# A nanobody against the helices and strands of ribosomal protein bL17

The site on bL17, a protein of the bacterial large ribosomal subunit, poses a problem of mixed chemistry. Its helices put small nonpolar patches among histidines, an asparagine and charged groups, while the neighboring strands and loop offer backbone, an isoleucine and long basic side chains. A binder has to cover the nonpolar surface without stranding the polar groups around it.

The target sequence: MRHRKAGKKLSRNASHRRALLRNLVTELLRHGRIKTTLAKAKAMQSVAEKMITLGKRGDLHARRQALSFIQSKDMVHELFDTIAARYADRHGGYTRVLKLGQRQGDAAHIAIIELVEEK

The starting nanobody (VHH): QVQLVESGGGLVQPGRSLRLSCAASGYTISKVDMAWYRQAPGKQRELVASIEFFEGTKYADSVKGRFTISRDNGKNTVYLQMNSLKPEDTAVYYCNVVILDYWGQGTQVTVSS

Modelled complex:
């Protein structure tokens, strides 16, 4: 069975796409907010929210799943112990994409993706 | 704290070359997009070149074939090799960590007879 298309196409190589998304999601969780192309922001959004959902589950299987993708023990620790707790009463919508328009020089469509703030 | 220090700028004659360096500290740049921008007096800052995580590179049309962006992960440094410089390349050149929107203080390049 062929791979199904999901999200925005970022790379012809599936391994490169996974590594790209891993890095972007990890940096989003680390910094709370990152700037990238609109295509990358849209492609990573569902993956980032899946990671937060795993953190809300909190069980060992969810931690192993998150670690297999993020590959940073410190970031998985932060995700499960701090970030996910912020969204205990929220059901999805943990991230938002803000369009910034076109960049001078190459006209790339730029966006911010950020974790939604909860009080 | 992330710091970016650009160097290698100066005054050169048209047709000559310069190599700019951007040394990063407080952040490992091997797995993120890095960019060079420039800003001439009275103009908006514009992208010159970017290097993506999987070594994809992009260039502004005005510099294609003359400029080459590269990265040395061992030194945590990004370079901009600028060949066949023109007076229109005169600007302050800035290094940028794209995803964090972090900028260096810039290095002046002046191309003049």
């Amino acid at each position: 069975m062929r791979h199904r298309k999901a999200g925005k196409k970022l790379s012809r190589n599936a391994s490169h796409r996974r590594a790209l998304l891993r890095n972007l999601v990890t940096e989003l969780l680390r910094h709370g907010r990152i700037k990238t192309t609109l295509a990358k922001a849209k492609a990573m959004q569902s993956v980032a929210e899946k990671m937060i959902t795993l953190g809300k589950r909190g069980d060992l299987h969810a931690r192993r799943q998150a670690l297999s993708f993020i590959q940073s023990k410190d970031m998985v620790h932060e995700l499960f112990d701090t970030i996910a707790a912020r969204y205990a009463d929220r059901h999805g919508g943990y991230t938002r994409v803000l369009k910034l328009g076109q960049r001078q020089g190459d006209a790339a469509h730029i966006a911010i993706i950020e974790l939604v703030e909860e009080k | 704290q992330v710091q970016l220090v650009e160097s290698g700028g100066g005054l050169v004659q048209p047709g000559r070359s310069l190599r700019l360096s951007c040394a990063a500290s407080g952040y490992t740049i091997s797995k993120v997009d890095m960019a060079w921008y420039r800003q001439a007096p009275g103009k908006q800052r514009e992208l010159v070149a970017s290097i993506e995580f999987f070594e994809g590179t992009k260039y502004a049309d005005s510099v294609k074939g003359r400029f080459t962006i590269s990265r040395d992960n061992g030194k945590n440094t990004v370079y901009l090799q600028m060949n066949s410089l023109k007076p229109e390349d005169t600007a302050v050149y800035y290094c940028n960590v794209v995803i964090l929107d972090y900028w260096g203080q810039g290095t002046q390049v002046t191309v003049s007879s």

Residues are numbered sequentially along each chain, with no antibody numbering scheme. Every structure and outcome here is a computed prediction, and none is a laboratory measurement.

At the start, the binder's CDR1 meets target Asn23, Glu27 and Lys40, CDR2 covers the helix from His16 to Asn23 and also reaches Lys40, and CDR3 lies along Glu27, His31, Ile34 and Lys35. The framework rests against the target from Arg103 to Asp106. Each mutant is made from, and compared with, the best design so far, which I call the reference.

## The helix face and the strand beside it

We begin with p.Phe54Tyr in CDR2, where the phenylalanine lies against target His16 and Ala19. The mutant is predicted to bind better and becomes the reference. Tyrosine touches the same residues, so the contacts do not explain the gain, though a hydroxyl may suit the edge of a partly polar patch.

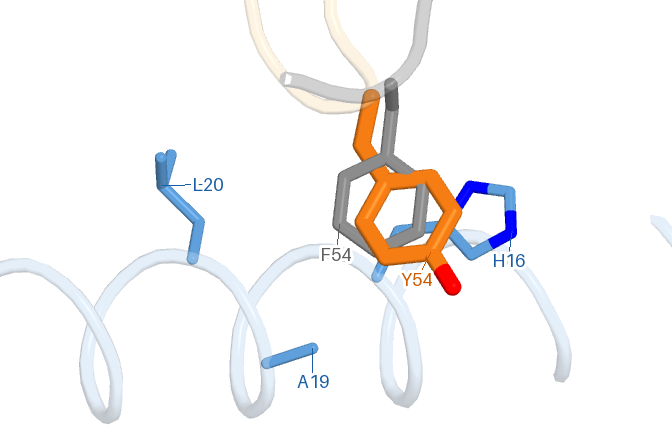
The p.Phe54Tyr change beside target His16, Ala19 and Leu20, with the old side chain in gray, the new one in orange and target residues in blue. Only one of the repeated predictions is pictured each time, with dashes for its possible hydrogen bonds; the text counts only contacts that most of the models share.

In CDR3, p.Ile99Asn replaces a residue that leans on target Glu27 and Ile34 and makes a backbone-to-backbone hydrogen bond with Lys35. Predicted binding is worse, and Ile99 stays. Asparagine keeps the backbone bond and adds another to the Lys35 main chain, but gives up the packing. In this setting, the extra bond apparently does not pay for the lost nonpolar contact.

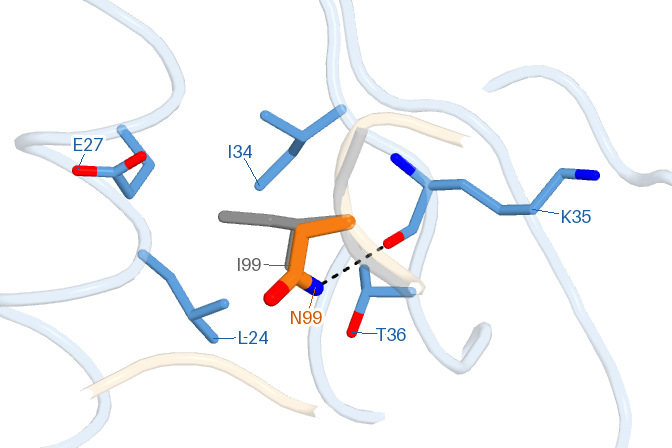
The p.Ile99Asn change near target Glu27, Ile34 and Lys35.

The combination p.Glu52Gln + p.Phe53Trp + p.Ile99Leu alters a salt bridge to target Lys40, a ring covering Ala19, Leu20 and Asn23, and that same isoleucine. It is predicted to bind far worse, and no reliable bound arrangement emerges. The lost charge, the larger ring and the shifted branch point could each contribute, and we cannot separate them.

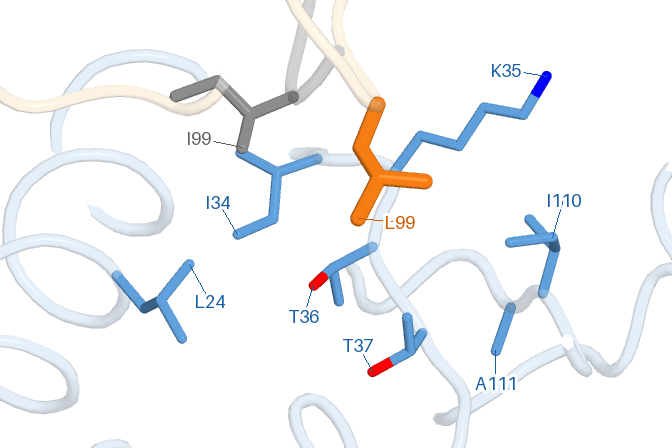
The p.Ile99Leu change, laid onto the earlier design's pose, near target Ile34, Lys35 and Thr36.

## Around target Glu27, His31 and the lysines

Binder Leu100 rests on target His31, and p.Leu100Tyr puts a ring in its place. The prediction is for worse binding, so leucine is kept. Tyrosine hydrogen-bonds to Glu27 and His31 and lies against both, as well as Ile34. A richer set of contacts is evidently no guarantee; perhaps the ring is awkward to accommodate.

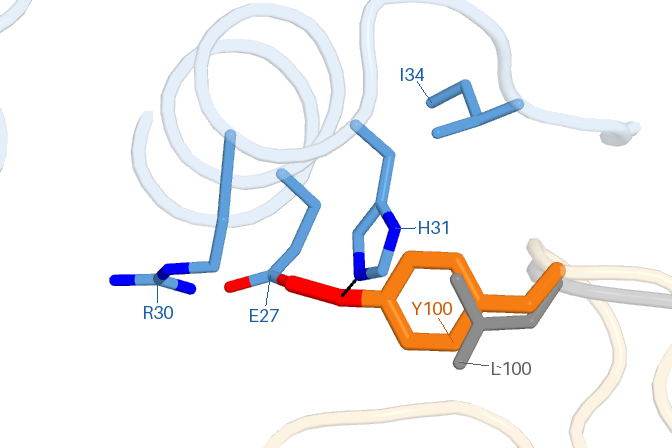
The p.Leu100Tyr change among target Glu27, Arg30, His31 and Ile34.

With p.Tyr27Asn + p.Asp33Trp + p.Asp101Glu, the binder residues in question are a tyrosine hydrogen-bonded to target Glu27 and aspartates paired with Lys40 and Lys35, respectively. This mutant is predicted to bind far worse and cannot be placed on the target with confidence. Trading an acid for a bulky indole beside Lys40 is a plausible cause, but no single change is isolated.

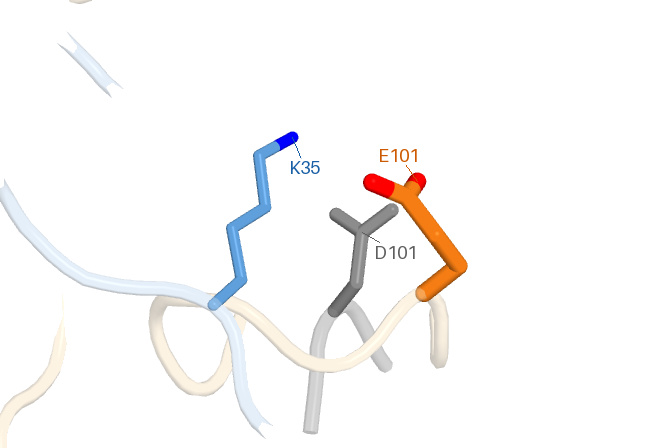
The p.Asp101Glu change, laid onto the earlier design's pose, beside target Lys35.

## The Ala19–Leu20 patch and the strand edge

Back in CDR2, p.Phe53Tyr adds a hydroxyl to the ring that covers target Ala19, Leu20 and Asn23. The mutant is predicted to bind better, and the reference now carries both Tyr53 and Tyr54. The ring keeps Ala19 and Leu20, loses Asn23 and shows no new hydrogen bond. The contacts leave the benefit unexplained, although tyrosine may offer the same nonpolar cover with a better solvated tip.

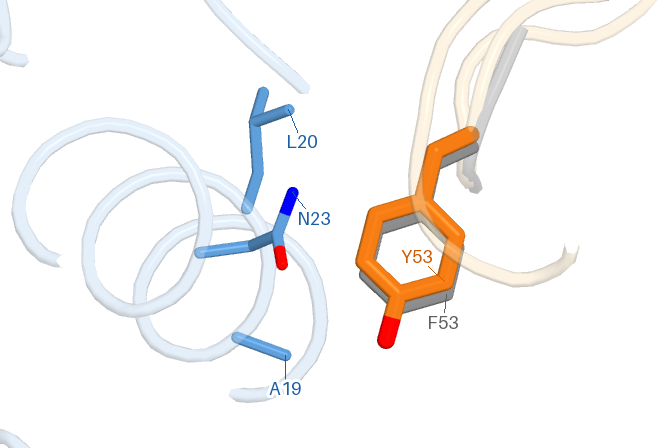
The p.Phe53Tyr change over target Ala19, Leu20 and Asn23.

The change p.Val98Glu puts an acid at a CDR3 position that only grazes target Lys35. It is predicted to bind worse and is dropped. Glu98 forms a salt bridge with target Arg103, and binder Tyr53 regains Asn23. I suspect the ion pair does not repay the cost of desolvating the acid or of losing a strand-favoring valine.

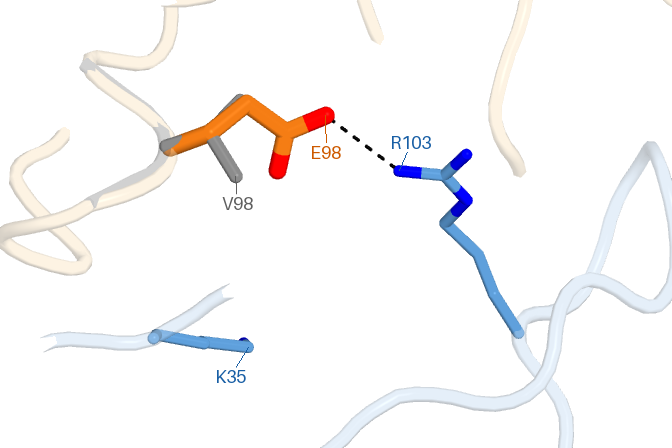
The p.Val98Glu change with target Lys35 and Arg103.

In p.Tyr53Glu, the acid goes instead where the ring covers target Ala19 and Leu20. Predicted binding is far worse, and Tyr53 remains. Glutamate finds no lasting partner, while binder Tyr54 picks up Leu20. A carboxylate is presumably a poor match for these hydrocarbon side chains.

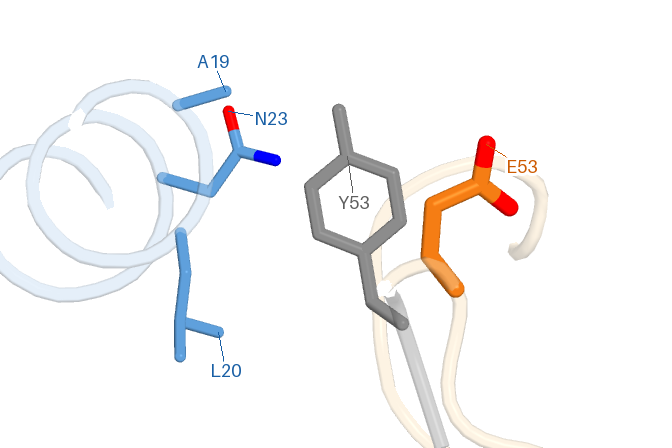
The p.Tyr53Glu change facing target Ala19, Leu20 and Asn23.

## CDR1 against target Asn23 and Glu27

Binder Val32 makes only glancing contact with target Asn23, and p.Val32Tyr enlarges it considerably. The mutant is predicted to bind worse, leaving the reference as it is. Tyr32 lies against Asn23 and Glu27 and hydrogen-bonds to the latter. However, binder Tyr27 loses its own bond to Glu27, binder Glu55 loses contact with target Leu20, and binder Ile99 comes off target Ile34. The ring seems to win its place at the expense of other residues.

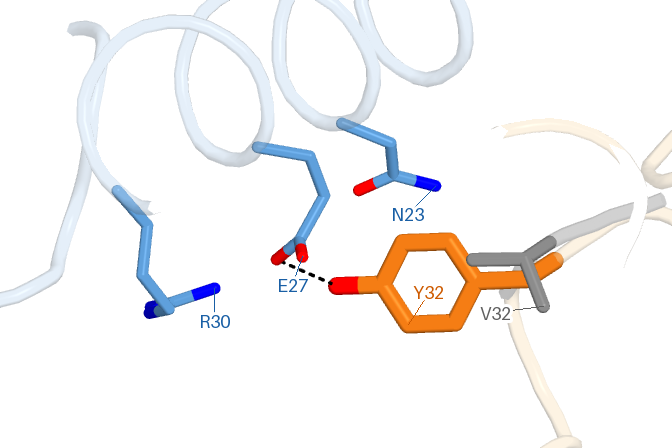
The p.Val32Tyr change near target Asn23, Glu27 and Arg30.

Next door, p.Lys31His alters a residue whose backbone hydrogen-bonds to target Asn23. The result is worse predicted binding, so lysine stays. Histidine keeps that bond and also rests against Asn23, and nothing in these contacts accounts for the decline.

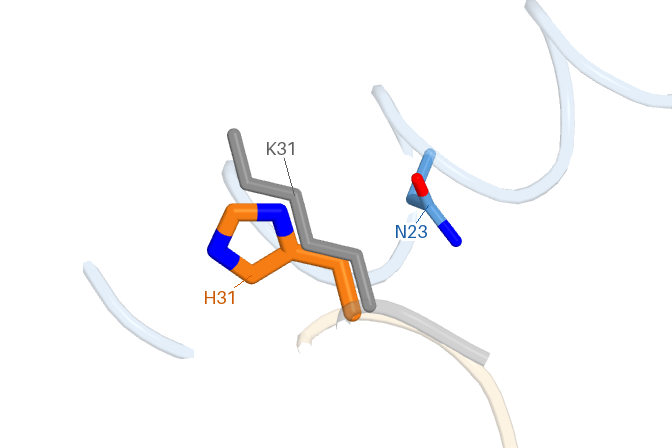
The p.Lys31His change beside target Asn23.

The change p.Val32Leu makes a smaller addition to the valine that brushes target Asn23. This mutant is predicted to bind far worse and is set aside. Leucine makes no consistent contact with the target, and binder Glu55 again loses Leu20. As with tyrosine, extra bulk may disturb the seating of the loops, here with no hydrogen bond in return.

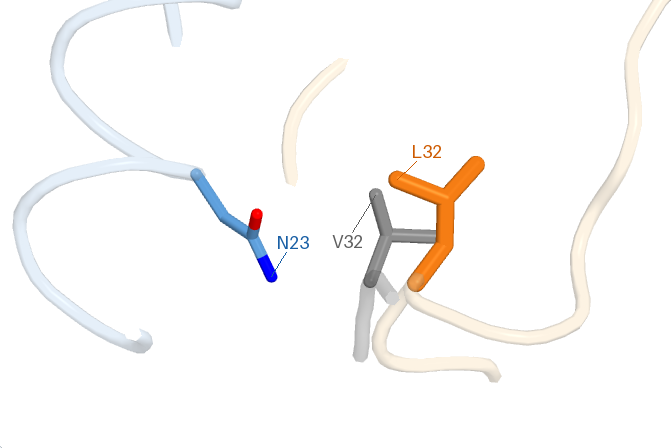
The p.Val32Leu change beside target Asn23.

With p.Tyr27Phe, the binder tyrosine that hydrogen-bonds to target Glu27 loses just its hydroxyl. Binding is predicted to be worse, and tyrosine is retained. The bare ring has no persistent target contact, although binder Tyr53 gains Asn23. The hydroxyl is probably what engages this position with the polar helix surface.

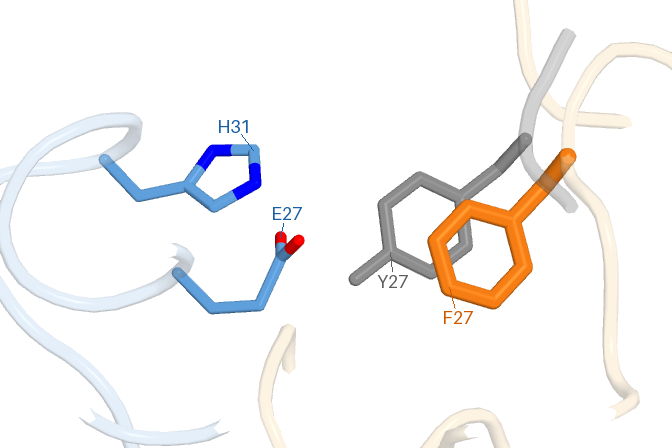
The p.Tyr27Phe change near target Glu27 and His31.

## The histidines at either side of the helical surface

Returning to the leucine on target His31, we have p.Leu100Asp. It is predicted to bind far worse, with no trustworthy model of the complex. Aspartate would remove nonpolar cover and bring a negative charge near target Glu27, either of which could be costly.

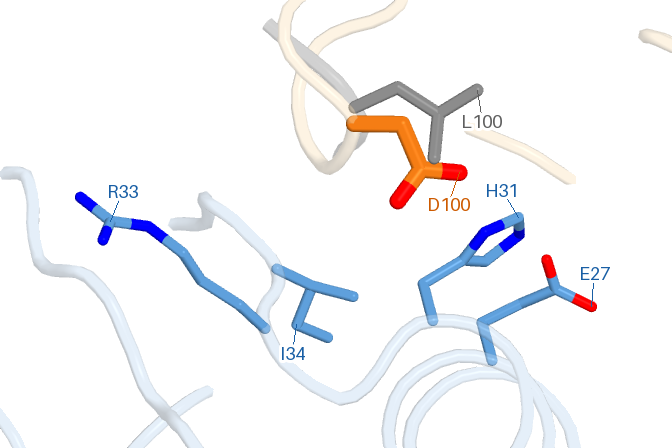
The p.Leu100Asp change, laid onto the earlier design's pose, near target Glu27, His31, Arg33 and Ile34.

The change p.Leu100Tyr replaces that same His31 contact again, now in a reference containing Tyr53. This time the mutant is predicted to bind far worse, and Leu100 stays. The hydrogen bonds to target Glu27 and His31 recur, but the ring packs only against His31. Together with the aspartate, this suggests that a moderate aliphatic side chain fits better here than one offering polar bonds.

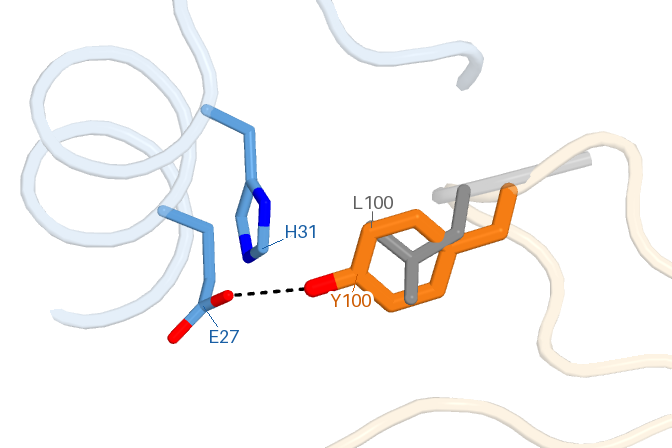
The p.Leu100Tyr change with target Glu27 and His31.

In CDR2, p.Tyr54Arg exchanges the ring on target His16 and Ala19 for a long cation. Predicted binding is far worse, the bound position is uncertain, and the change is discarded. With target Arg17 and Arg18 close by, charge repulsion is a reasonable guess, along with poorer cover for Ala19.

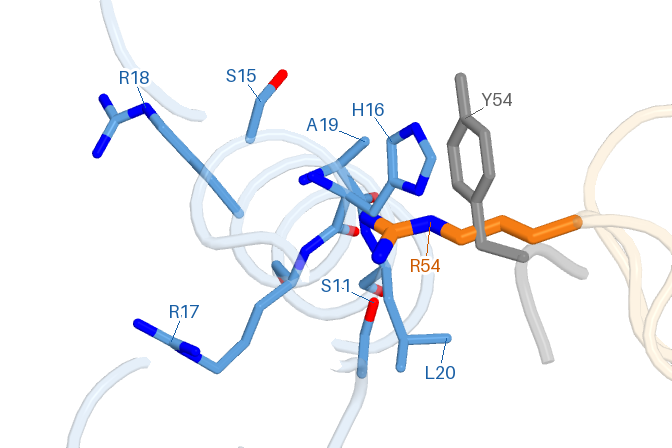
The p.Tyr54Arg change, laid onto the earlier design's pose, near target His16, Arg17, Arg18 and Ala19.

## Across the helix face, from His16 to the strand

The mutant p.Val32Tyr + p.Tyr54Leu + p.Ile99Asn involves all three CDRs: the valine grazing target Asn23, the ring on His16 and Ala19, and the isoleucine against Glu27, Ile34 and the Lys35 backbone. It is predicted to bind better, and all three changes enter the reference.

Tyr32 lies against target Glu27 and hydrogen-bonds to it, while binder Tyr27 gives up that bond. Leu54 covers Ala19 and Leu20, and binder Tyr53 moves from Leu20 to Asn23. Asn99 keeps the backbone pairing with Lys35 and adds its further main-chain bond.

Both p.Val32Tyr and p.Ile99Asn fare worse alone, in earlier references, and p.Tyr54Leu is untested alone, so none can claim the gain. One reading is that Tyr32 and Ile99 compete for the space around Glu27, and that asparagine relieves the crowding while holding the strand.

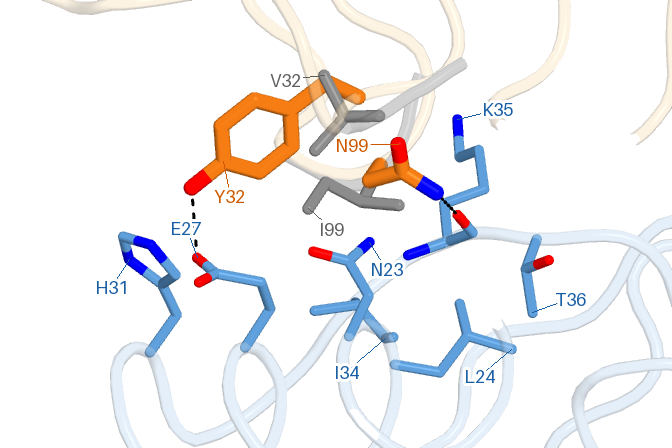
The p.Ile99Asn and p.Val32Tyr changes near target Asn23, Glu27, Ile34 and Lys35.

From here, p.Leu54Met lengthens the side chain covering target Ala19 and Leu20. Predicted binding is about the same, and leucine is kept. Methionine lies against His16 and Ala19 with a backbone hydrogen bond to His16, while binder Glu55 loses its packing against target Lys40. These gains and losses may roughly cancel.

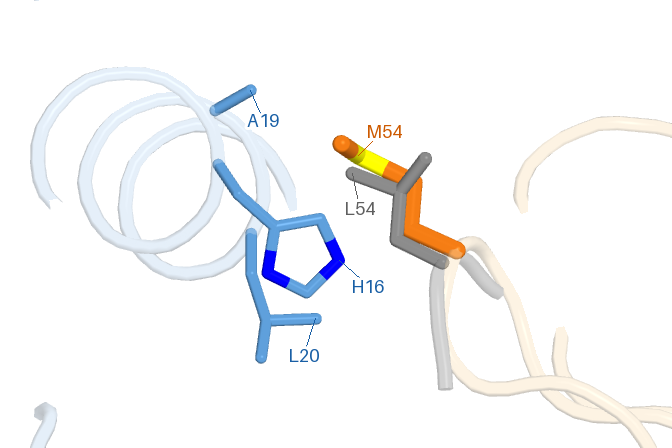
The p.Leu54Met change beside target His16, Ala19 and Leu20.

The change p.Tyr53Leu removes the ring that now rests on target Asn23. The mutant is predicted to bind worse, so Tyr53 stays. Leucine still touches Asn23, but binder Lys31 comes close to the like charge of target Arg30. A flat ring may cover the amide better, or help hold the loops in place.

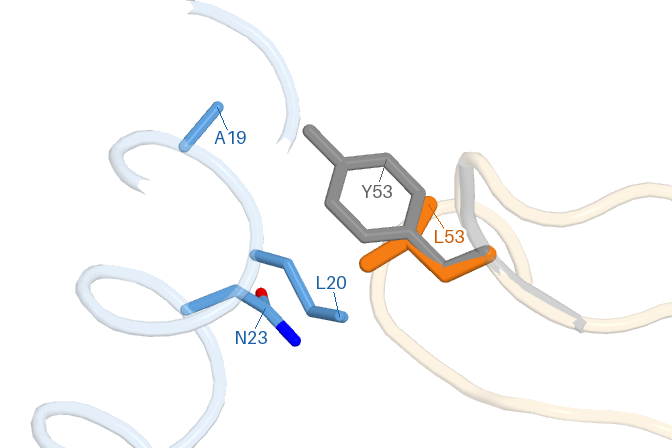
The p.Tyr53Leu change near target Ala19, Leu20 and Asn23.

## The assembled interface

The best design overall carries p.Val32Tyr + p.Phe53Tyr + p.Phe54Leu + p.Ile99Asn relative to the start. It is predicted to bind far better than the starting nanobody, and its interface is modelled with confidence.

Its sequence: QVQLVESGGGLVQPGRSLRLSCAASGYTISKYDMAWYRQAPGKQRELVASIEYLEGTKYADSVKGRFTISRDNGKNTVYLQMNSLKPEDTAVYYCNVVNLDYWGQGTQVTVSS

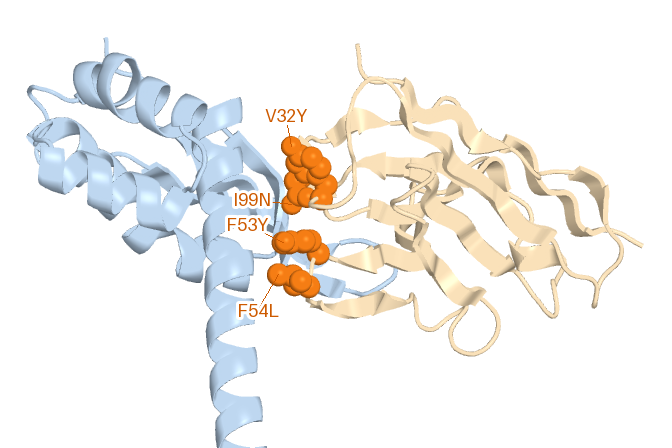
The whole final complex, with the target in pale blue, the binder in pale orange and the side chains that differ from the start as orange spheres.

## What bL17 wants from a binder

On the helix around target Ala19, Leu20 and Asn23, the predictions favor uncharged cover: tyrosine at binder position 53, and leucine or methionine at 54 in the final setting. Around target Glu27 and His31, they favor Leu100 and the hydroxyl of binder Tyr27, which ends up bonded to His31. They also favor Tyr32 on target Glu27 and Asn99 on the Lys35 backbone, but only as introduced together with Leu54.

The best models keep acids opposite the target's lysines, with binder Asp33, Glu52 and Glu55 at Lys40 and Asp101 at Lys35. Framework residues Tyr37, Gln44, Glu46, Leu47 and Ala60 hold the target's Arg103 to Asp106 segment. None of these is tested singly, so the case for them rests on the modelled structure.

The predictions argue against glutamate at binder positions 53 and 98, arginine at 54, leucine at 53, aspartate or tyrosine at 100, histidine at 31, and enlarging 32 on its own. An added hydrogen bond or salt bridge often accompanies worse predicted binding here, so judge each new contact together with what the rest of the interface gives up.